Mutational analysis of a minibinder against a Methanosarcinales phosphoesterase

The target is a phosphoesterase from Methanosarcinales, possibly one domain of it: MKTVIAIADTHVEDEPIRSVLPRGLIDLIEESDLLVHAGSFTSVRAYEEFAEIGELVAVSGAEDCVELRERLDDNIILNVEGLSVGVVHSGRYVSDAMSMGYLASEMGVDLLIHGYLHRPRMDRGDITTICPGSPTNPRMSIPSAMQISIDGEDFDLRLIVCSGRICEYINAFPTL

The starting design is a 64-residue minibinder: MRYVIKYLKNGKLVKPKKGSEEWLLAQEVPEEVLEEIKSMSPGSTVAVKKGDLLFFVRVLEEGE

Co-folded model of the target and the binder:
Amino acid sequence: MKTVIAIADTHVEDEPIRSVLPRGLIDLIEESDLLVHAGSFTSVRAYEEFAEIGELVAVSGAEDCVELRERLDDNIILNVEGLSVGVVHSGRYVSDAMSMGYLASEMGVDLLIHGYLHRPRMDRGDITTICPGSPTNPRMSIPSAMQISIDGEDFDLRLIVCSGRICEYINAFPTL
Amino acid sequence: MRYVIKYLKNGKLVKPKKGSEEWLLAQEVPEEVLEEIKSMSPGSTVAVKKGDLLFFVRVLEEGE
Repeated sequence: MKTVIAIADTHVEDEPIRSVLPRGLIDLIEESDLLVHAGSFTSVRAYEEFAEIGELVAVSGAEDCVELRERLDDNIILNVEGLSVGVVHSGRYVSDAMSMGYLASEMGVDLLIHGYLHRPRMDRGDITTICPGSPTNPRMSIPSAMQISIDGEDFDLRLIVCSGRICEYINAFPTL
Repeated sequence: MRYVIKYLKNGKLVKPKKGSEEWLLAQEVPEEVLEEIKSMSPGSTVAVKKGDLLFFVRVLEEGE
């Protein structure tokens, strides 16, 4: 079993990430097997600091600095155990559930992680797509991330919400 | 539009006493949030914060 922490849209420029991230989230990242950042860090310093606290897989977002946009891909496909996972920051119409599901199908993945929305969202269809929101820059939301527990070809999603230093799991995604 | 709403109250997810559509309109969320919810697929969920209220909107599937 592998544990993935997904975050996005941190928008950290000059501040140390440890000074702006919830402490409980840093602990969860350090305990995880993989840290996915779906883009908009936004500085090289922030990117490098994220790479120090977790096993980082990252894509660039539209608001990333030029150097990061040159260093990072727009999309990545990775295999975690038996699961194929896509990562993008946004699609043509990211707020449209059909658009993200279509993109996931074109990429040939089992799960798609994206950013851009700054609030948690999960879309079910033929392929599940998720946005973890933002731990540092939420929009009409609270600080958040998502945990993906992958066991072979199966996965489980948990929403992480944070208040101050403390993070809690919220059962926001019922299985049916 | 058919959906289920739950909001956080004292650390627990609870259902509103009113119907989901009536309750959502009473929150007076921005129109762009309402349009996002209308565009969601069956089975999809989004989190929304209004003031101190955090709530989750899930679009019901056809057979639910």

All structures and binding outcomes here are computed predictions, not measurements.

In step 1, the binder mutations S39E+K49F are predicted to destabilize the complex greatly. In the template (the best design so far), helical S39 hydrogen-bonds to the backbone of target S95, while K49 on strand 3 pairs its backbone with target M140 and lies against target M140, S141 and I142. The variant cannot be placed reliably, so its new contacts are unknown.

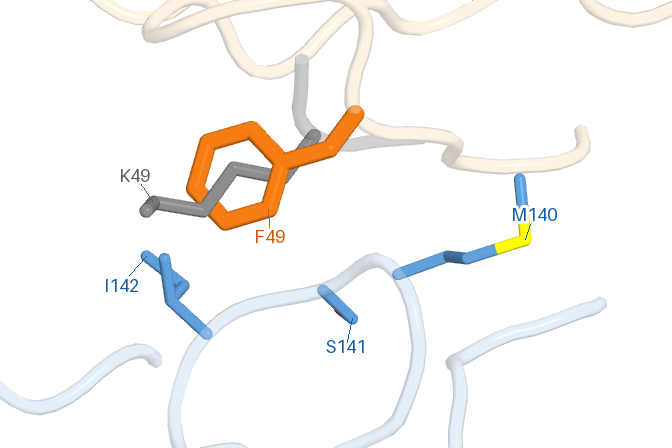
K49F is shown with the old side chain in gray, the new one in orange, and target M140, S141 and I142 in blue. Here and below, any dashes link polar atoms that lie close in one sampled model; the text goes by what most predictions agree on, which may be fewer bonds.

Step 2, E36R+P42F+L54M, is predicted to bind worse. Helical E36 forms salt bridges with target R119 and R121, loop residue P42 grazes target R124, and L54 on strand 4 rests on target I142. No dependable pose emerges, but an arginine facing two arginines suggests repulsion.

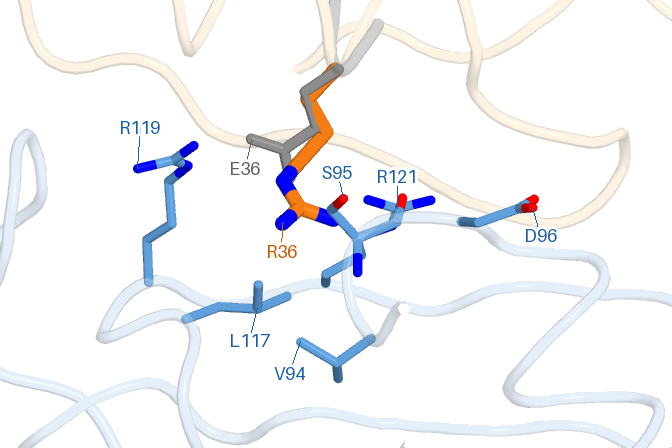
E36R is overlaid on the template pose near target S95, L117, R119 and R121.

With P42E+V46F+K49F in step 3, the modelled interface deteriorates sharply. Strand 3 receives aromatic rings where V46 meets target R121 and K49 meets the target's M140 loop. They may be too bulky, although the binding mode is too uncertain to show this.

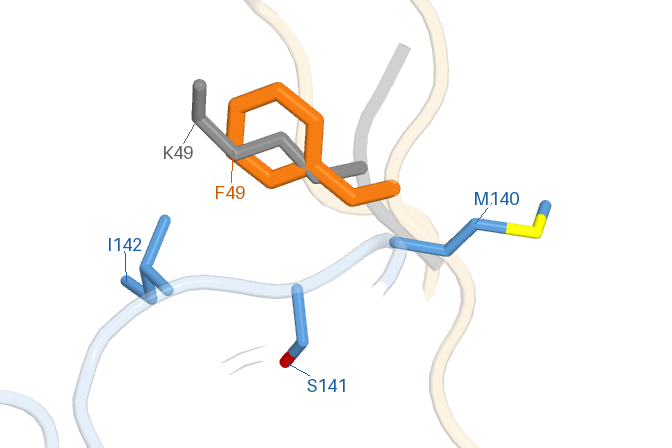
K49F appears beside target M140, S141 and I142.

Step 4, G43Q+K49T, is expected to reduce affinity. Q43 on strand 3 lies against target R124, which glycine hardly reaches. T49 keeps the backbone pairing and adds hydrogen bonds to the backbone of target M140 and S141, but stops packing against target M140 and I142. The new bonds may not make up for the lost packing.

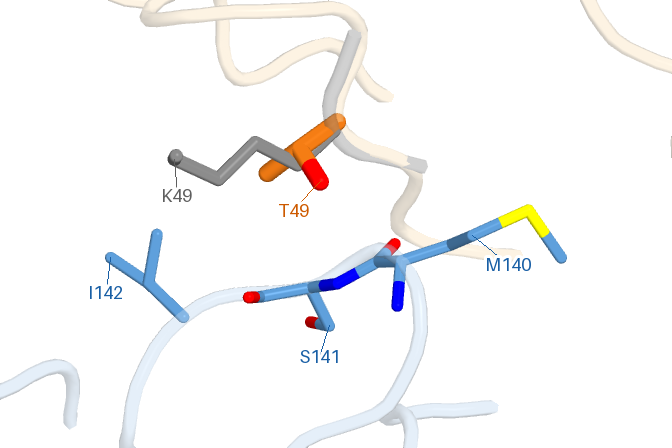
K49T is shown with target M140, S141 and I142.

Step 5 combines S39E+V46F+K49F and is predicted to bind far worse. The replaced side chains face the target's S95, R121 and M140 loop, and no reliable pose is found. K49F is shared with steps 1 and 3, making it a suspect, though it is not tested alone.

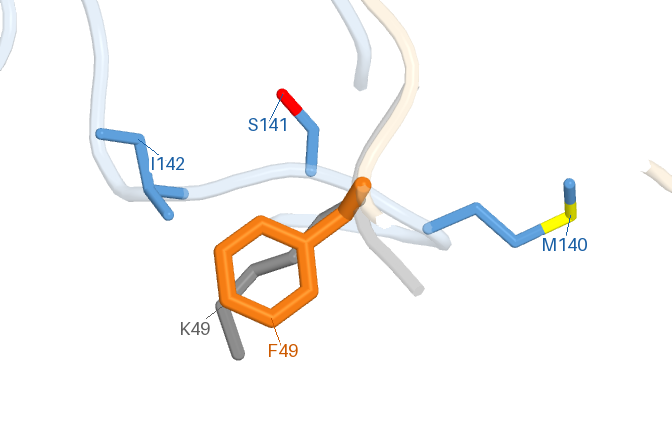
K49F is drawn against target M140, S141 and I142.

In step 6, E36K+S44D+R58L is expected to reduce affinity severely. The new pose is unresolved, but lysine reverses the charge facing target R119 and R121, and aspartate puts an acid where S44 on strand 3 hydrogen-bonds to target D123. Both changes could be repulsive. R58L also replaces the strand 4 side chain resting on target P174.

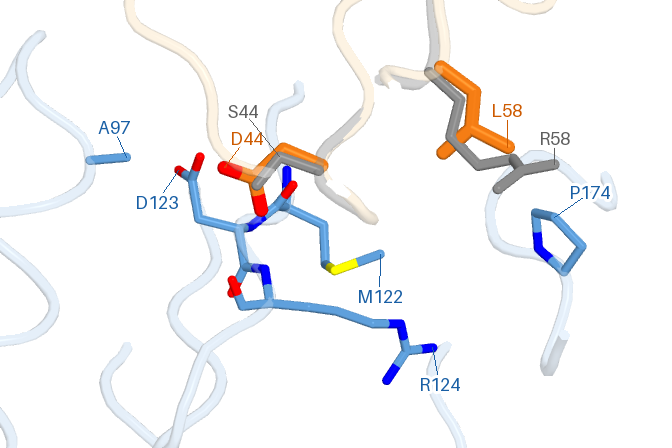
S44D and R58L are overlaid on the template pose near target D123, R124 and P174.

Step 7, S39V+V48K+F56W, is predicted to destabilize the complex strongly. Valine lacks the hydroxyl that bonds to target S95, and lysine adds charge where V48 on strand 3 skims target M140. On strand 4, tryptophan may overfill the place of F56 against target L159, I170 and A172. Without a trustworthy pose, these explanations remain tentative.

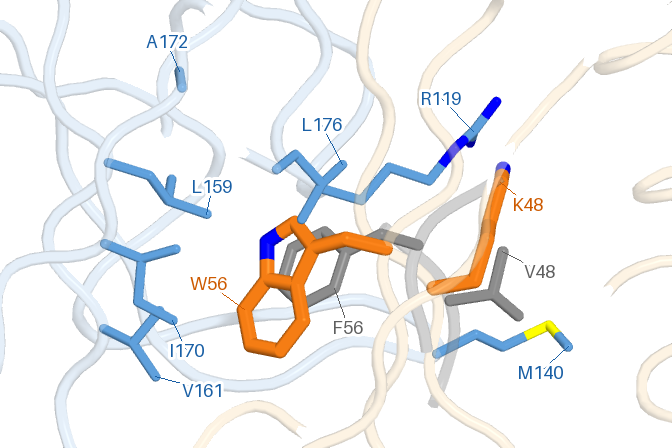
F56W and V48K are shown with target R119, M140, L159, I170 and A172.

The P42V+K49R variant of step 8 is predicted to bind worse. P42 has little contact to lose, and arginine preserves the charge of K49, so shape may matter beside the target's M140 loop. The variant's placement is again uncertain.

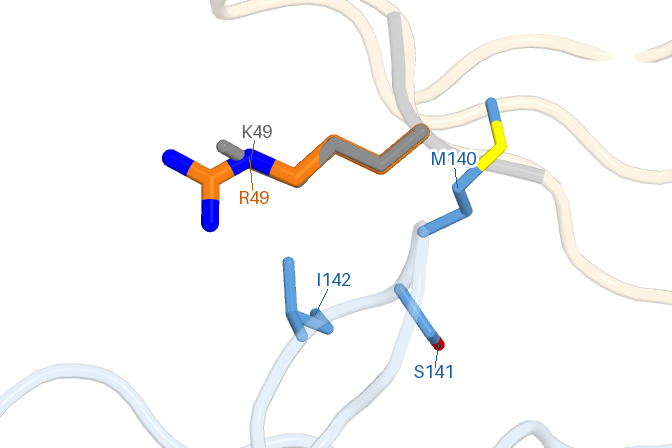
K49R appears next to target M140, S141 and I142.

With E32D+K50G in step 9, the modelled interface improves, and this variant becomes the template. Neither position 32 in the helix nor position 50 on strand 3 touches the target consistently, before or after, and binder V33 loses its packing against target M140. The contacts do not explain the gain.

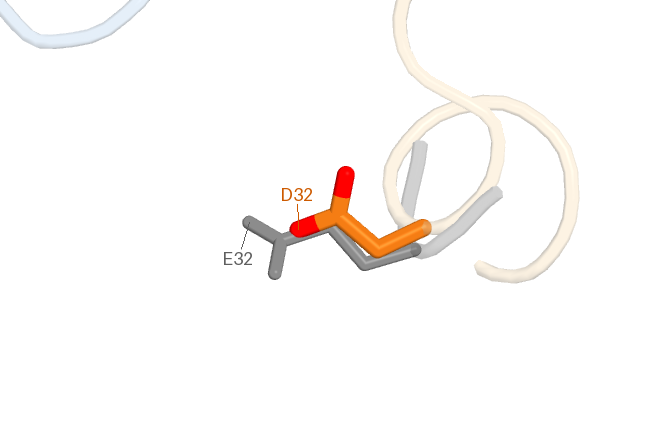
E32D is shown with no target residue close enough to draw.

Step 10, P30D+E36R, is predicted to bind much worse. Helical position 30 still touches target M140, but R36 trades the salt bridges to target R119 and R121 for packing against target S95. The lost charge pairing probably outweighs a new hydrogen bond from the binder's S41 backbone to target D123.

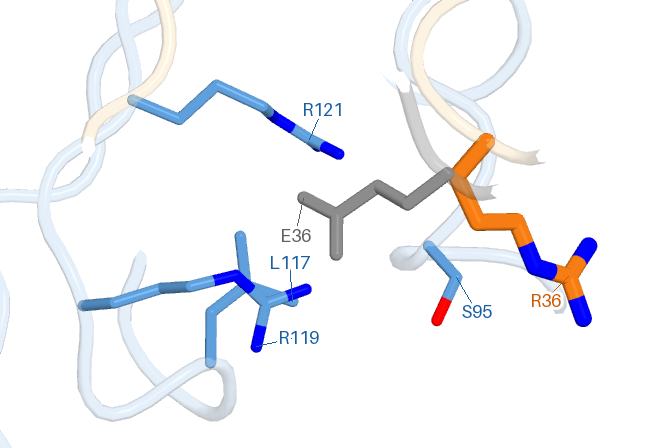
E36R is drawn with target S95, L117, R119 and R121.

In step 11, L13E+P30D+E36K is expected to reduce affinity greatly. The binder adopts a different pose, in which position 13 on strand 2 leaves target I170 and forms a salt bridge with target R71. D30 and K36 make no lasting contact. Losing hydrophobic packing and charge pairing together plausibly undermines the original arrangement.

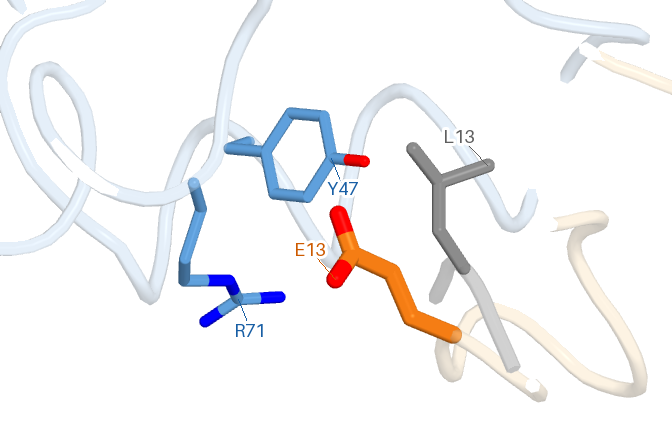
L13E is shown near target Y47 and R71, with the old binder overlaid on the new pose.

The modelled interface deteriorates with L8I+K49A in step 12. On strand 1, I8 only brushes target I170, where leucine packs, and binder L13 loses its hold on the same residue. A49 retains backbone pairing and packing with target M140 but no longer reaches target S141. Thinner packing at either site could be responsible.

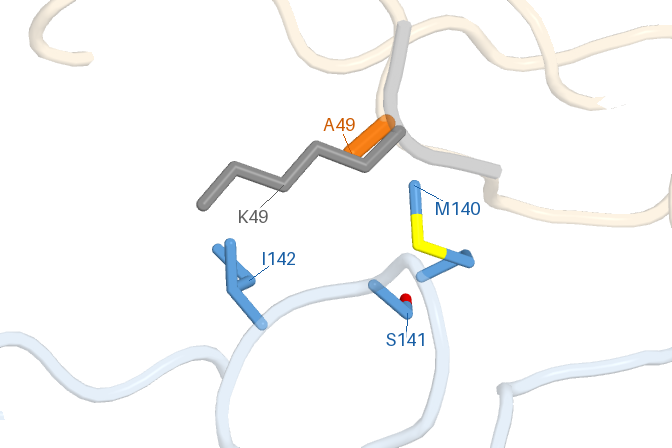
K49A appears beside target M140, S141 and I142.

Step 13, K18E+P30A+V46Q, is expected to enhance affinity greatly, and all three mutations enter the template. Q46 stays against target R121 and adds a hydrogen bond to target R119. A30 gives up the contact with target M140, and loop position 18 has no steady partner either way. Elsewhere, binder S41 gains hydrogen bonds to target D123 and the backbone of target G125. These bonds may contribute, but no single mutation can be credited.

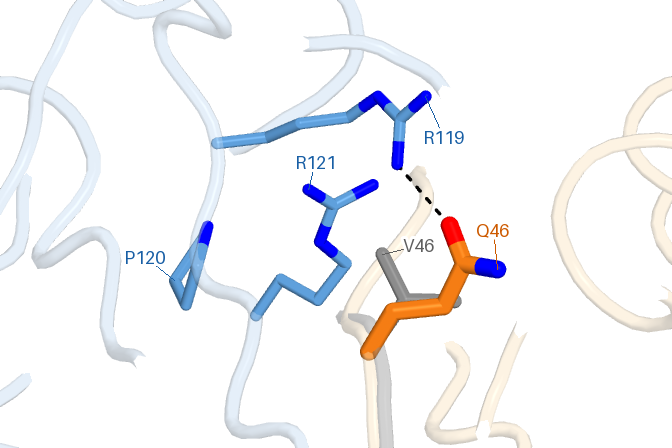
V46Q is shown with target R119, P120 and R121.

In step 14, G43E+S44N is predicted to bind far worse. In the template, G43 lightly touches target M122 and R124, and S44 hydrogen-bonds to target D123 and the backbone of target R124. The variant has no dependable pose, but larger side chains may disturb this close fit.

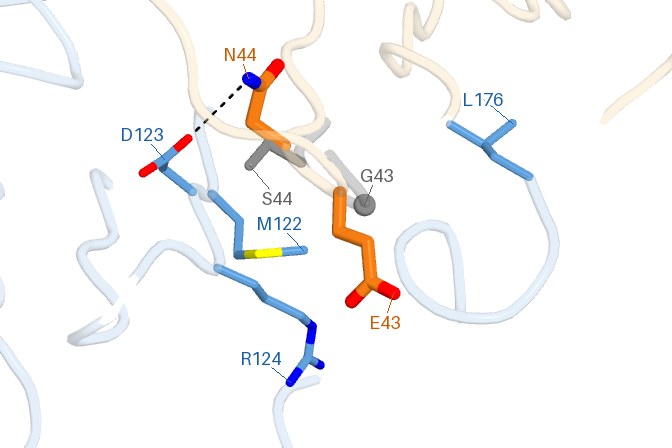
S44N and G43E are drawn with target M122, D123 and R124.

Step 15, L24K+T45V+Q46V, is predicted to stabilize the complex and becomes the template. V45 on strand 3 keeps backbone pairing with target M122 and packing against target F173, while losing threonine's hydrogen bond to the backbone of target A172. The restored V46 gives up the hydrogen bond to target R119, binder S41 loses its side-chain bond to target D123, and helical position 24 remains without a steady contact. A nonpolar valine may suit the aromatic ring of target F173, and the Q46 bond appears dispensable.

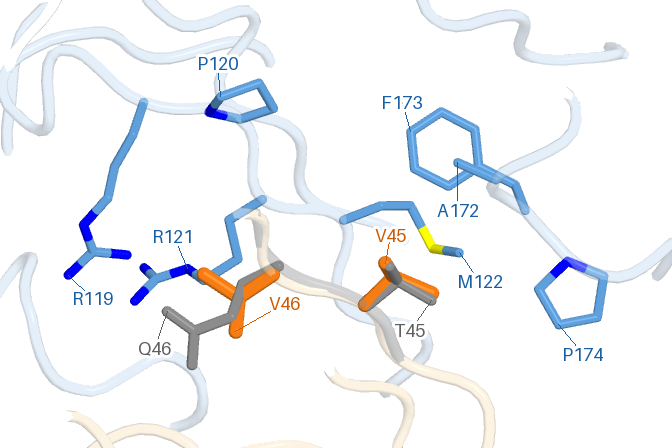
T45V and Q46V are shown with target R119, R121, M122, A172 and F173.

With M40R+V46D+E61Y in step 16, the modelled interface deteriorates severely. Loop residue M40 rests on target A97, whereas R40 forms a salt bridge with target D123 but approaches the like-charged target R121. D46 exchanges packing against target R121 for a salt bridge with target R119, and loop residue Y61 merely grazes target R124. Binder S39 also loses contacts with target D96, A97 and M98, so the new salt bridges seem to cost more than they provide.

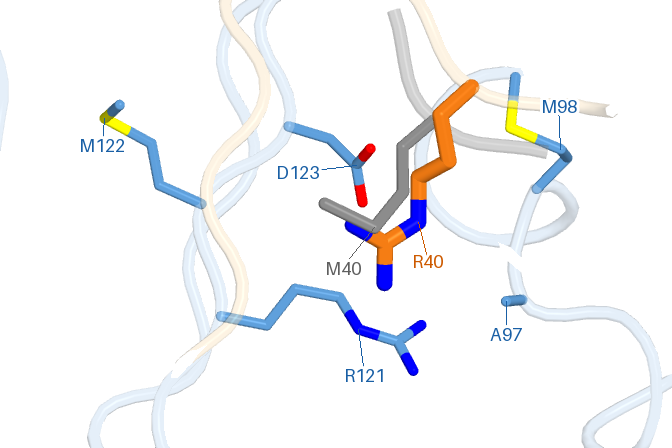
M40R appears among target A97, M98, R121 and D123.

Step 17, A47L+K49I+V59P, is predicted to bind much worse. On strand 3, L47 and I49 preserve backbone pairing with target P120 and M140 and extend their packing to target L159 and I142, respectively. However, binder L13, S41 and V48 lose their respective contacts with target I170, G125 and R119. Position 59 has no steady target contact, but proline lacks an amide hydrogen and may distort strand 4. The larger L47 could also shift the binder.

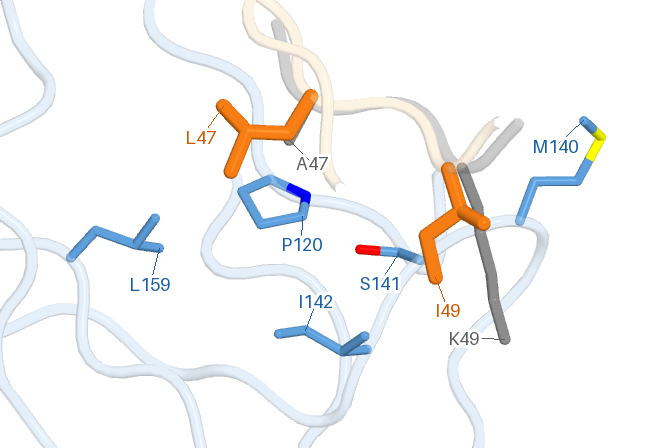
A47L and K49I are drawn with target P120, M140, S141, I142 and L159.

The best design is that of step 15, which carries K18E+L24K+P30A+E32D+T45V+K50G and is predicted to bind far better than the start, with a confidently modelled interface: MRYVIKYLKNGKLVKPKEGSEEWKLAQEVAEDVLEEIKSMSPGSVVAVKGGDLLFFVRVLEEGE

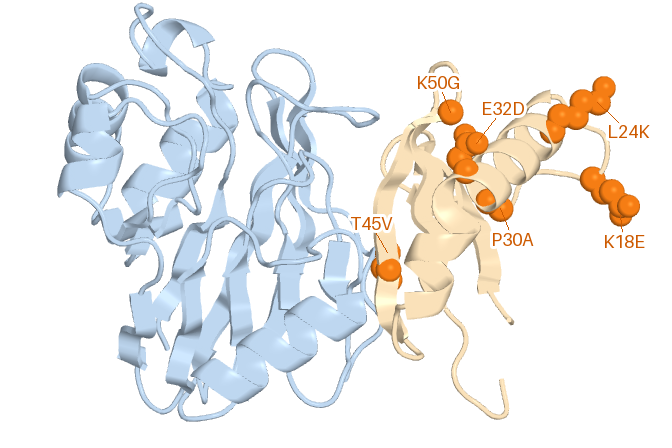
The final complex is shown with the target in pale blue, the binder in pale orange and the side chains that differ from the start as orange spheres.

The predictions favor a binder whose strand 3 pairs its backbone with target M122, P120 and M140 through positions 45, 47 and 49. Compact side chains suit this strand: glycine at 43, serine at 44 beside target D123, valine at 45 against target F173, valine or glutamine at 46 against target R121, and alanine at 47. Lysine is preferred at 49, probably for its long, flexible chain. Around the strand, the models favor glutamate at 36 opposite target R119 and R121, serines at 39 and 41 for hydrogen bonding, and methionine at 40 against target A97. Hydrophobic L8, L13, L54 and F56 cover target I170, A172, I142 and L159, while R58 rests on target P174.

The predictions disfavor variants with positive charge at binder position 36, replacements for S39, S44 or K49, aromatic rings at 46 or 49, or proline at 59. Added salt bridges or packing do not ensure better predicted binding when existing contacts are lost. Because every step changes several residues, each of these preferences is an inference from combinations.